User: The target is the beta subunit of a bacterial aromatic-ring-hydroxylating dioxygenase.

Target sequence: MSNHDTLNGFSGPLAQAIEFIWREAELLDHKHYAEWATLWSESGKYIVPIDPDTEDFEATLNYAYDDARMRDLRIERLTAGYSPSAVDAAKTIRTVSRFRLVEAAGDIVEVNSAQLLYAYKRGVHTPFVADLNHRIRFTDGVPSLERKVVRLINSTDSLSALGFLL

Starting minibinder: DDDDEWEYFSNPPAALNTLEDMQRIKKKYGKKHLKRPFKKSAKFVRDLVSALKRKGWDDILNQVLAILKDVFSGQ

Co-folded model of the target and the binder:
């Protein structure tokens, strides 16, 4: 069954990836960071590039280029109260849509999507709008995140404070 | 506005991530390979340095400044 040819495309590899991505989005909006951390494979990378055109994230500067250690440090700062943004954390709601299958090969599914995220803090709503790319590995039907790339449309501007994860 | 920007950069993971990016590129590709990333991310780098100075995180700041000096002084 081709992911491009049926109204039932939500029953194949793309549908499983979408469900996983929506679960991730819900965990992040509810600040369930410990559970979010368990979604990641050991080698997974959380990447938020500054250069919107780069494909070689290792060879450039990023807002985030996190392995497991750095993801844990980032979560620790968001939850431990050592940062004003952790104490007065923004409330977020995000939608992830416009899913397009990039590749389904072996046990890897790669998906492009669009994220609209509104953060609410101290009376101000601030949008964070990005193209996303996820690489998801399915091991015995269990998904894990091998890579997440968040390409903010304003990545070359200064970002507002982020008391949350993208 | 400055607090929001500072908060992003004042978090040890954000500052540490940037230093690690710089060190990785320098080690794997050579210091001259940092010129283009620094130019494409100039506002980010300036904001980072300003934030590090304001917070007094001298160890990270000194390492960032040393890399910047090394990249742009040897032409």

Advisor: Every structure and binding effect discussed here is inferred by computation rather than measured.

User: Would a design with Y8S in a binder loop and E20I in its first helix bind more weakly than the start, or more strongly?

Advisor: Far more weakly, the predictions say. Originally, binder Y8 rests against target Y63 and L159 and hydrogen-bonds to the Y63 backbone, while binder E20 forms a salt bridge with target R69. The variant has no reliable bound position, and either replacement could be responsible. The start remains the baseline.

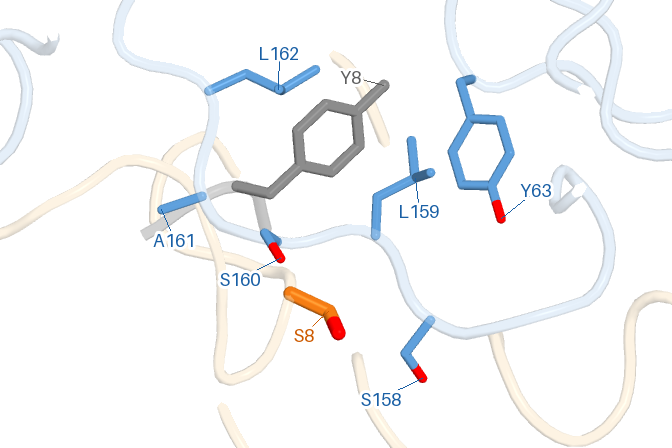
Y8S is shown near target Y63 and S158 to L162, with the old side chain gray, the new one orange and target residues blue. Here and below, any dashes link polar atoms that lie close in one sampled model; the text follows the consensus of the predictions, so the two can differ.

User: Is binding better after S41H, in the loop between the binder's second and third helices?

Advisor: Yes, it is predicted to be far better. Serine touches only target I50, whereas histidine also reaches D51 and L61, so the ring probably fills space that serine leaves empty. Elsewhere, binder W6 gains contact with target K121 and S160, and binder P37 with target L61. This design becomes the baseline.

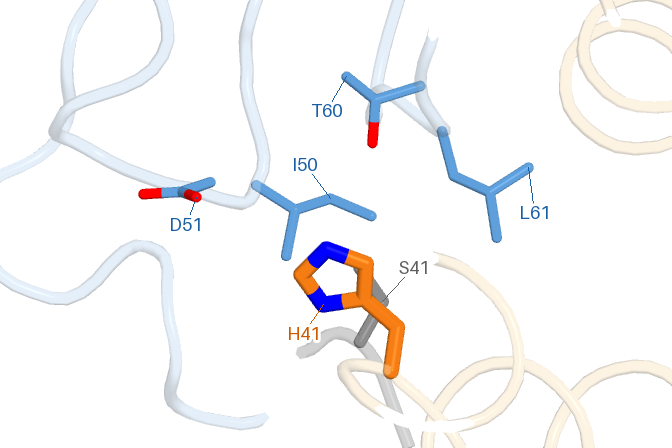
S41H is shown with target I50, D51, T60 and L61.

User: What does the loop replacement S10I do to binding?

Advisor: It weakens predicted binding. Binder S10 only grazes target A161, and isoleucine finds no lasting partner. Nearby, binder W6 and Y8 lose their hydrogen bonds to the target backbone, which suggests that the replacement disturbs the loop's shape.

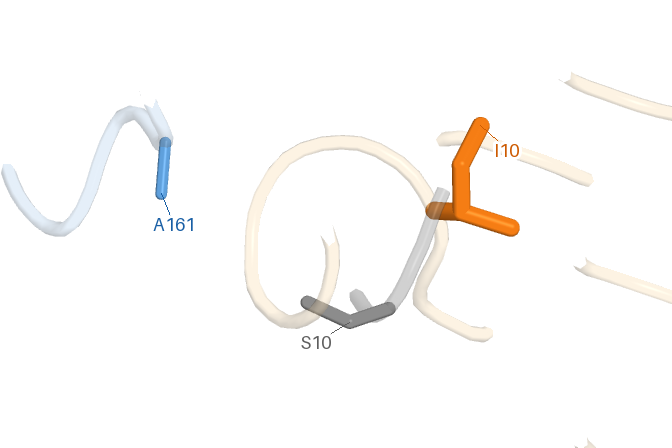
S10I is shown with target A161.

User: Can Y8V, in the same loop, be regarded as beneficial?

Advisor: No, it is modelled as detrimental. Valine merely brushes target A161, giving up tyrosine's hydrogen bond and its packing against target Y63 and L159. It has no hydroxyl and is presumably too short to reach that surface.

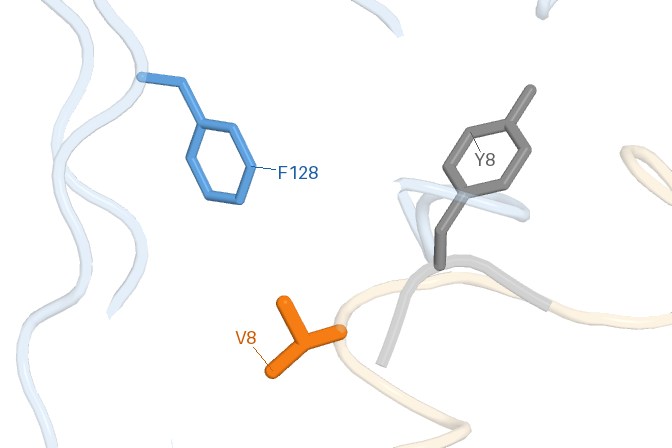
Y8V is shown with target F128.

User: Does a design with E7L in that loop and F44E in the third helix hold the target more tightly?

Advisor: Seemingly not; its predicted grip loosens greatly, and no dependable complex emerges. Binder E7 only skims target S160 and A161, while binder F44 lies against target I50 and Y63. A charge on that hydrophobic patch is a plausible cause, though the two replacements are not separated.

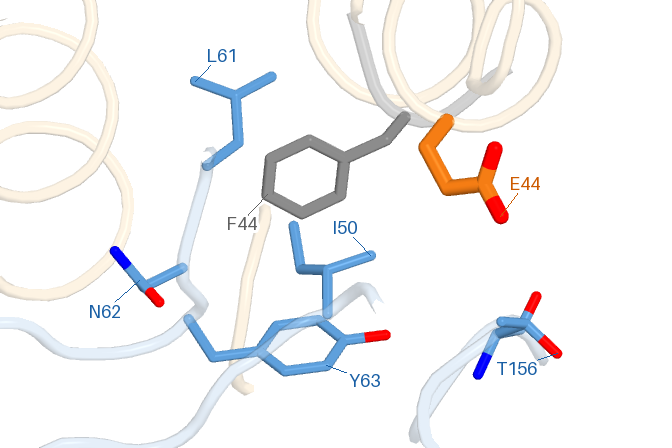
F44E is shown with target I50, L61, N62, Y63 and T156.

User: Would I25T, in the first helix, bind more weakly than the baseline, or more strongly?

Advisor: Much more weakly, by prediction. Binder I25 sits against target A59 and T60, and with threonine the binder cannot be placed with confidence. A smaller, more polar side chain probably covers this target loop poorly.

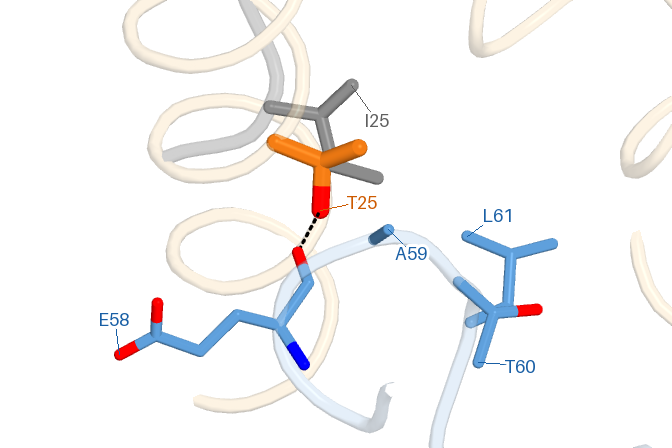
I25T is shown with target E58, A59, T60 and L61.

User: Is binding better after N17Y, also in the first helix?

Advisor: No, it is expected to be far worse. Binder N17 hydrogen-bonds to the target backbone at N62, Y63 and Y65 and touches A64. Tyrosine yields no convincing bound arrangement, likely because its ring cannot fit where the small amide does.

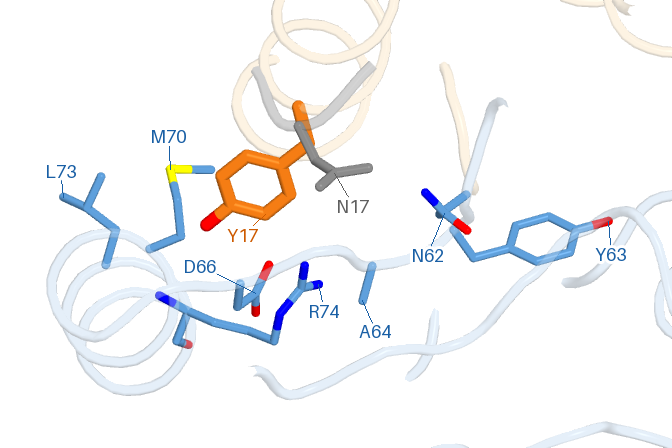
N17Y is shown with target residues including N62, Y63, A64 and M70.

User: What does H41N do to binding?

Advisor: It weakens binding in the model. Asparagine only brushes target I50, T60 and L61, where histidine packs against I50, D51 and L61. Like the serine comparison, this suggests that this binder loop benefits from the ring's breadth.

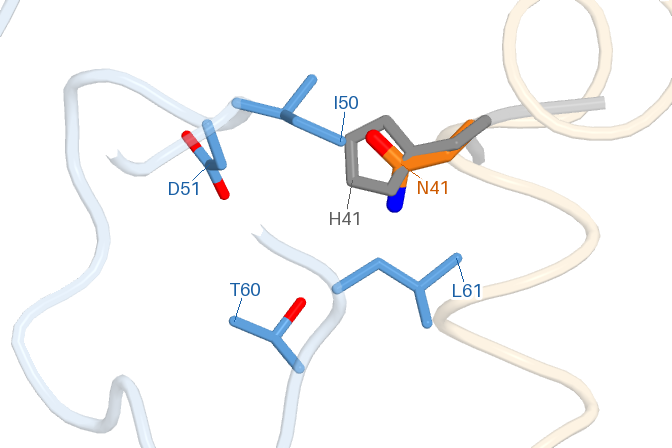
H41N is shown with target I50, D51, T60 and L61.

User: Can the loop replacements E5D and S10N together be regarded as beneficial?

Advisor: No, the pair is predicted to be detrimental. Binder position 5 stays at the fringe of the interface, and position 10 loses its faint contact with target A161. Binder W6 also loses its packing and its backbone hydrogen bond to target A161. That echoes S10I, but E5D may contribute.

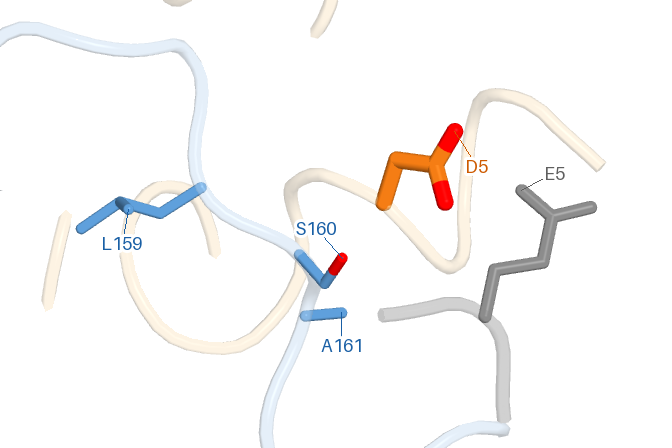
E5D is shown with target L159, S160 and A161.

User: Does the I25W design hold on more tightly?

Advisor: Seemingly not; its computed grip is far looser. No trustworthy placement replaces isoleucine's fit against target A59 and T60. Tryptophan is hydrophobic but much bulkier, so size and shape probably matter here too.

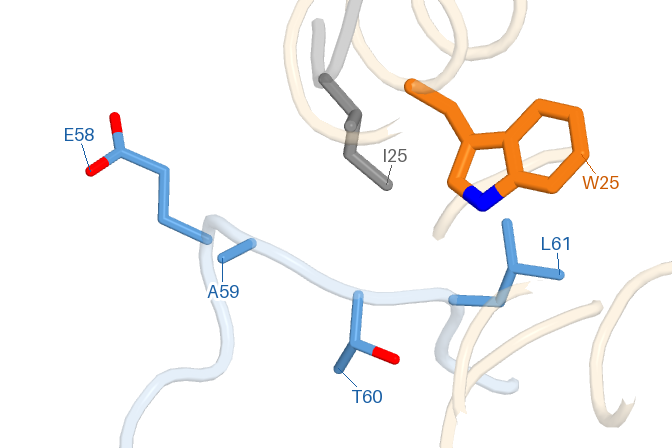
I25W is shown with target E58, A59, T60 and L61.

User: Would W6L in the loop, with L16I in the first helix, make binding weaker or stronger?

Advisor: Far weaker, most likely, and the modelled binder sits differently. Leucine at binder position 6 keeps neither tryptophan's packing on target K121 and S160 nor its backbone bond to A161. Binder position 16 leaves target M70 and just grazes L61. Neither replacement can be singled out.

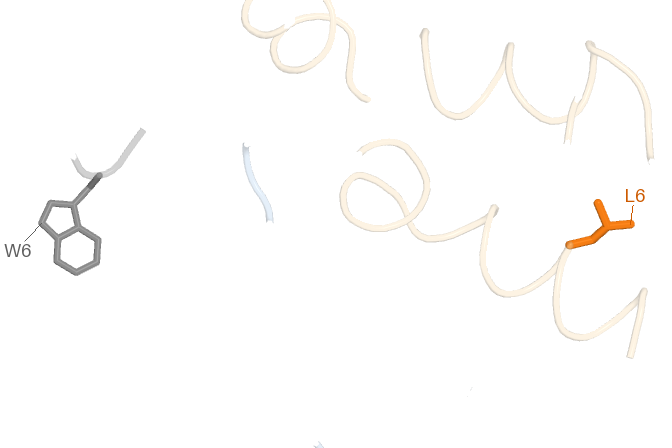
W6L is shown with no target residue close enough to draw.

User: Is binding better after W6D together with P13E in the first helix?

Advisor: Better, yes, according to the predictions. Binder D6 loses tryptophan's packing but keeps the backbone hydrogen bond to target A161. Binder E13 gives up proline's contact with target L73, stays against R74 and R77, and adds a salt bridge to R77, which binder P12 now touches too. An acid plausibly suits these arginines, though the gain belongs to the pair. Both join S41H in the baseline.

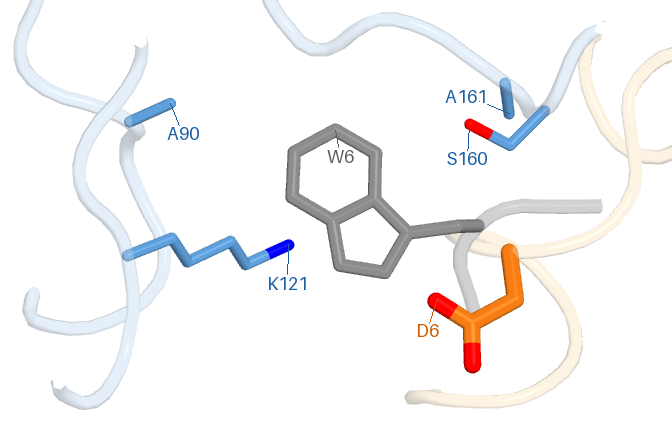
W6D is shown with target A90, K121, S160 and A161.

User: What does P12Y, at the start of the first helix, do to binding?

Advisor: It sharply weakens predicted binding. Proline leans on target R77, while the tyrosine design has no credible docking position. The rigid proline may help set the start of the helix, or tyrosine may simply be too large.

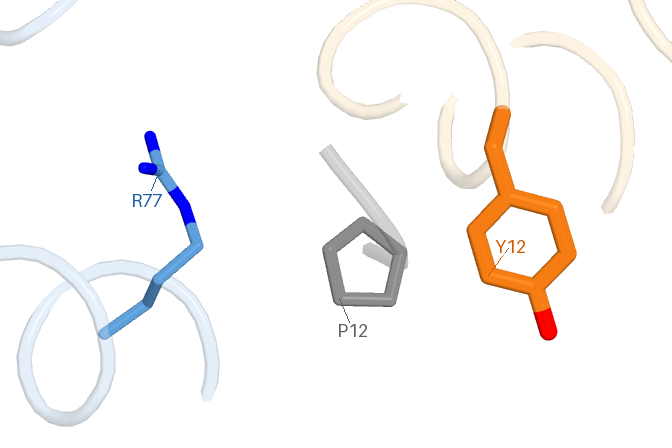
P12Y is shown with target R77.

User: Can E5R in the loop, with K40L in the second helix, be regarded as beneficial?

Advisor: No, it is computed to be strongly detrimental. Binder E5 lies near the like charge of target D88, and arginine finds no steady partner instead. Binder L40 touches target D51 and T156 but cannot keep lysine's salt bridge to D51. Binder R36 picks up a bridge to that residue, and packing around target L61 shifts, so the contacts do not fully explain so large a drop.

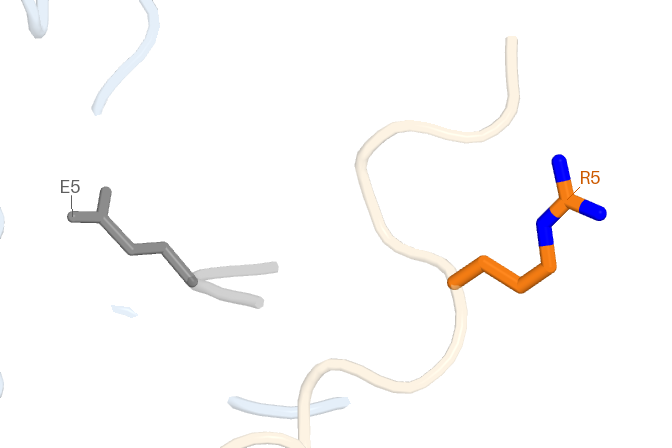
E5R is shown with no target residue close enough to draw.

User: Does the design with E20F, in the first helix, hold the target more tightly?

Advisor: Seemingly not; its predicted grip loosens a great deal. Phenylalanine settles against target M70, but the salt bridge to target R69 is gone. The new hydrophobic contact apparently cannot make up for the charge pair.

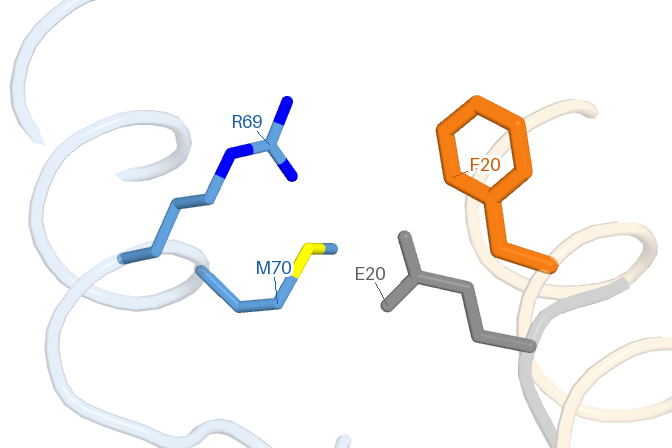
E20F is shown with target R69 and M70.

User: Would N17F with I25V bind more weakly than the baseline, or more strongly?

Advisor: Far more weakly, in the model, with no well-defined complex. Phenylalanine cannot make asparagine's side-chain hydrogen bonds to the target backbone, and valine offers less surface to target A59 and T60. Either or both could matter.

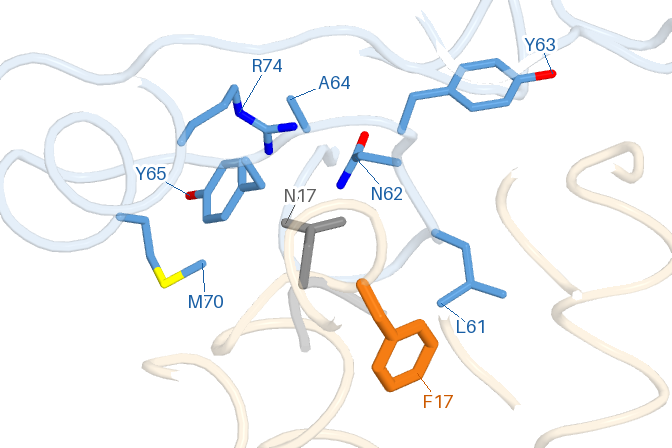
N17F is shown with target residues including N62, Y63, A64 and Y65.

User: Is binding better after D21Q, in the first helix?

Advisor: Better, yes, as predicted, so the replacement is kept. Aspartate touches target L61 and hydrogen-bonds to the N62 backbone. Glutamine keeps that bond, adds one to the N62 side chain and lies against target N62 and Y65, probably helped by its longer reach and its amide. Binder N17 shifts too, trading its bonds to target N62 and Y63 for one to D66 and contact with M70.

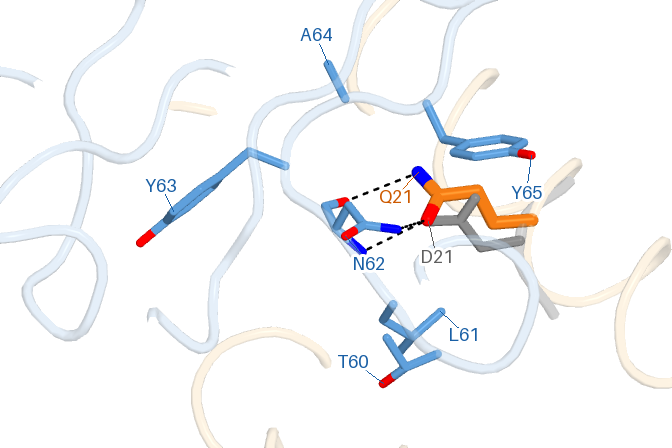
D21Q is shown with target T60 through Y65.

User: Which design is best overall?

Advisor: The one carrying W6D, P13E, D21Q and S41H. It is predicted to bind far better than the start, with a confidently modelled interface.

Final sequence: DDDDEDEYFSNPEAALNTLEQMQRIKKKYGKKHLKRPFKKHAKFVRDLVSALKRKGWDDILNQVLAILKDVFSGQ

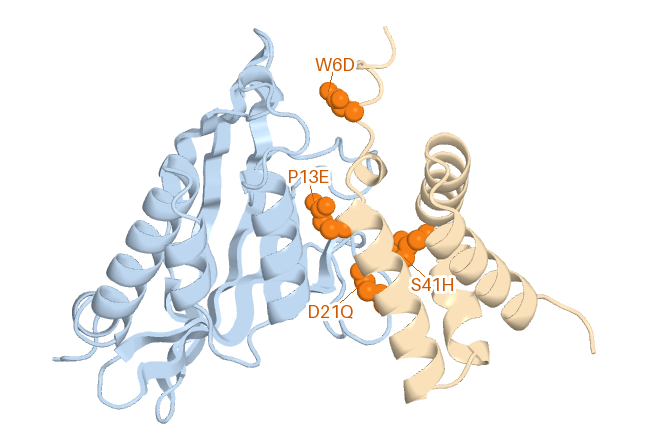
The final complex is shown with the target pale blue, the binder pale orange and the side chains that differ from the start as orange spheres.

User: What does this target want from a binder?

Advisor: The predictions favor a first helix with amides at binder positions 17 and 21 to hydrogen-bond along target N62 to D66, an acid at 20 for target R69, and isoleucine at 25 against target A59 and T60. Binder E13, favored together with D6, pairs with target R77, while binder K28 and K40 meet target E58 and D51.

Around that helix they favor rings: binder Y8 against target Y63 and L159, binder H41 against target I50 and D51, and probably binder F44 against target I50, L61 and Y63. Binder S10 and P12 are best kept, and position 6 seems to need its backbone bond to target A161 more than a large side chain.

They disfavor aromatic replacements at binder positions 12, 17, 20 and 25, threonine at 25, and smaller side chains at 8 and 41.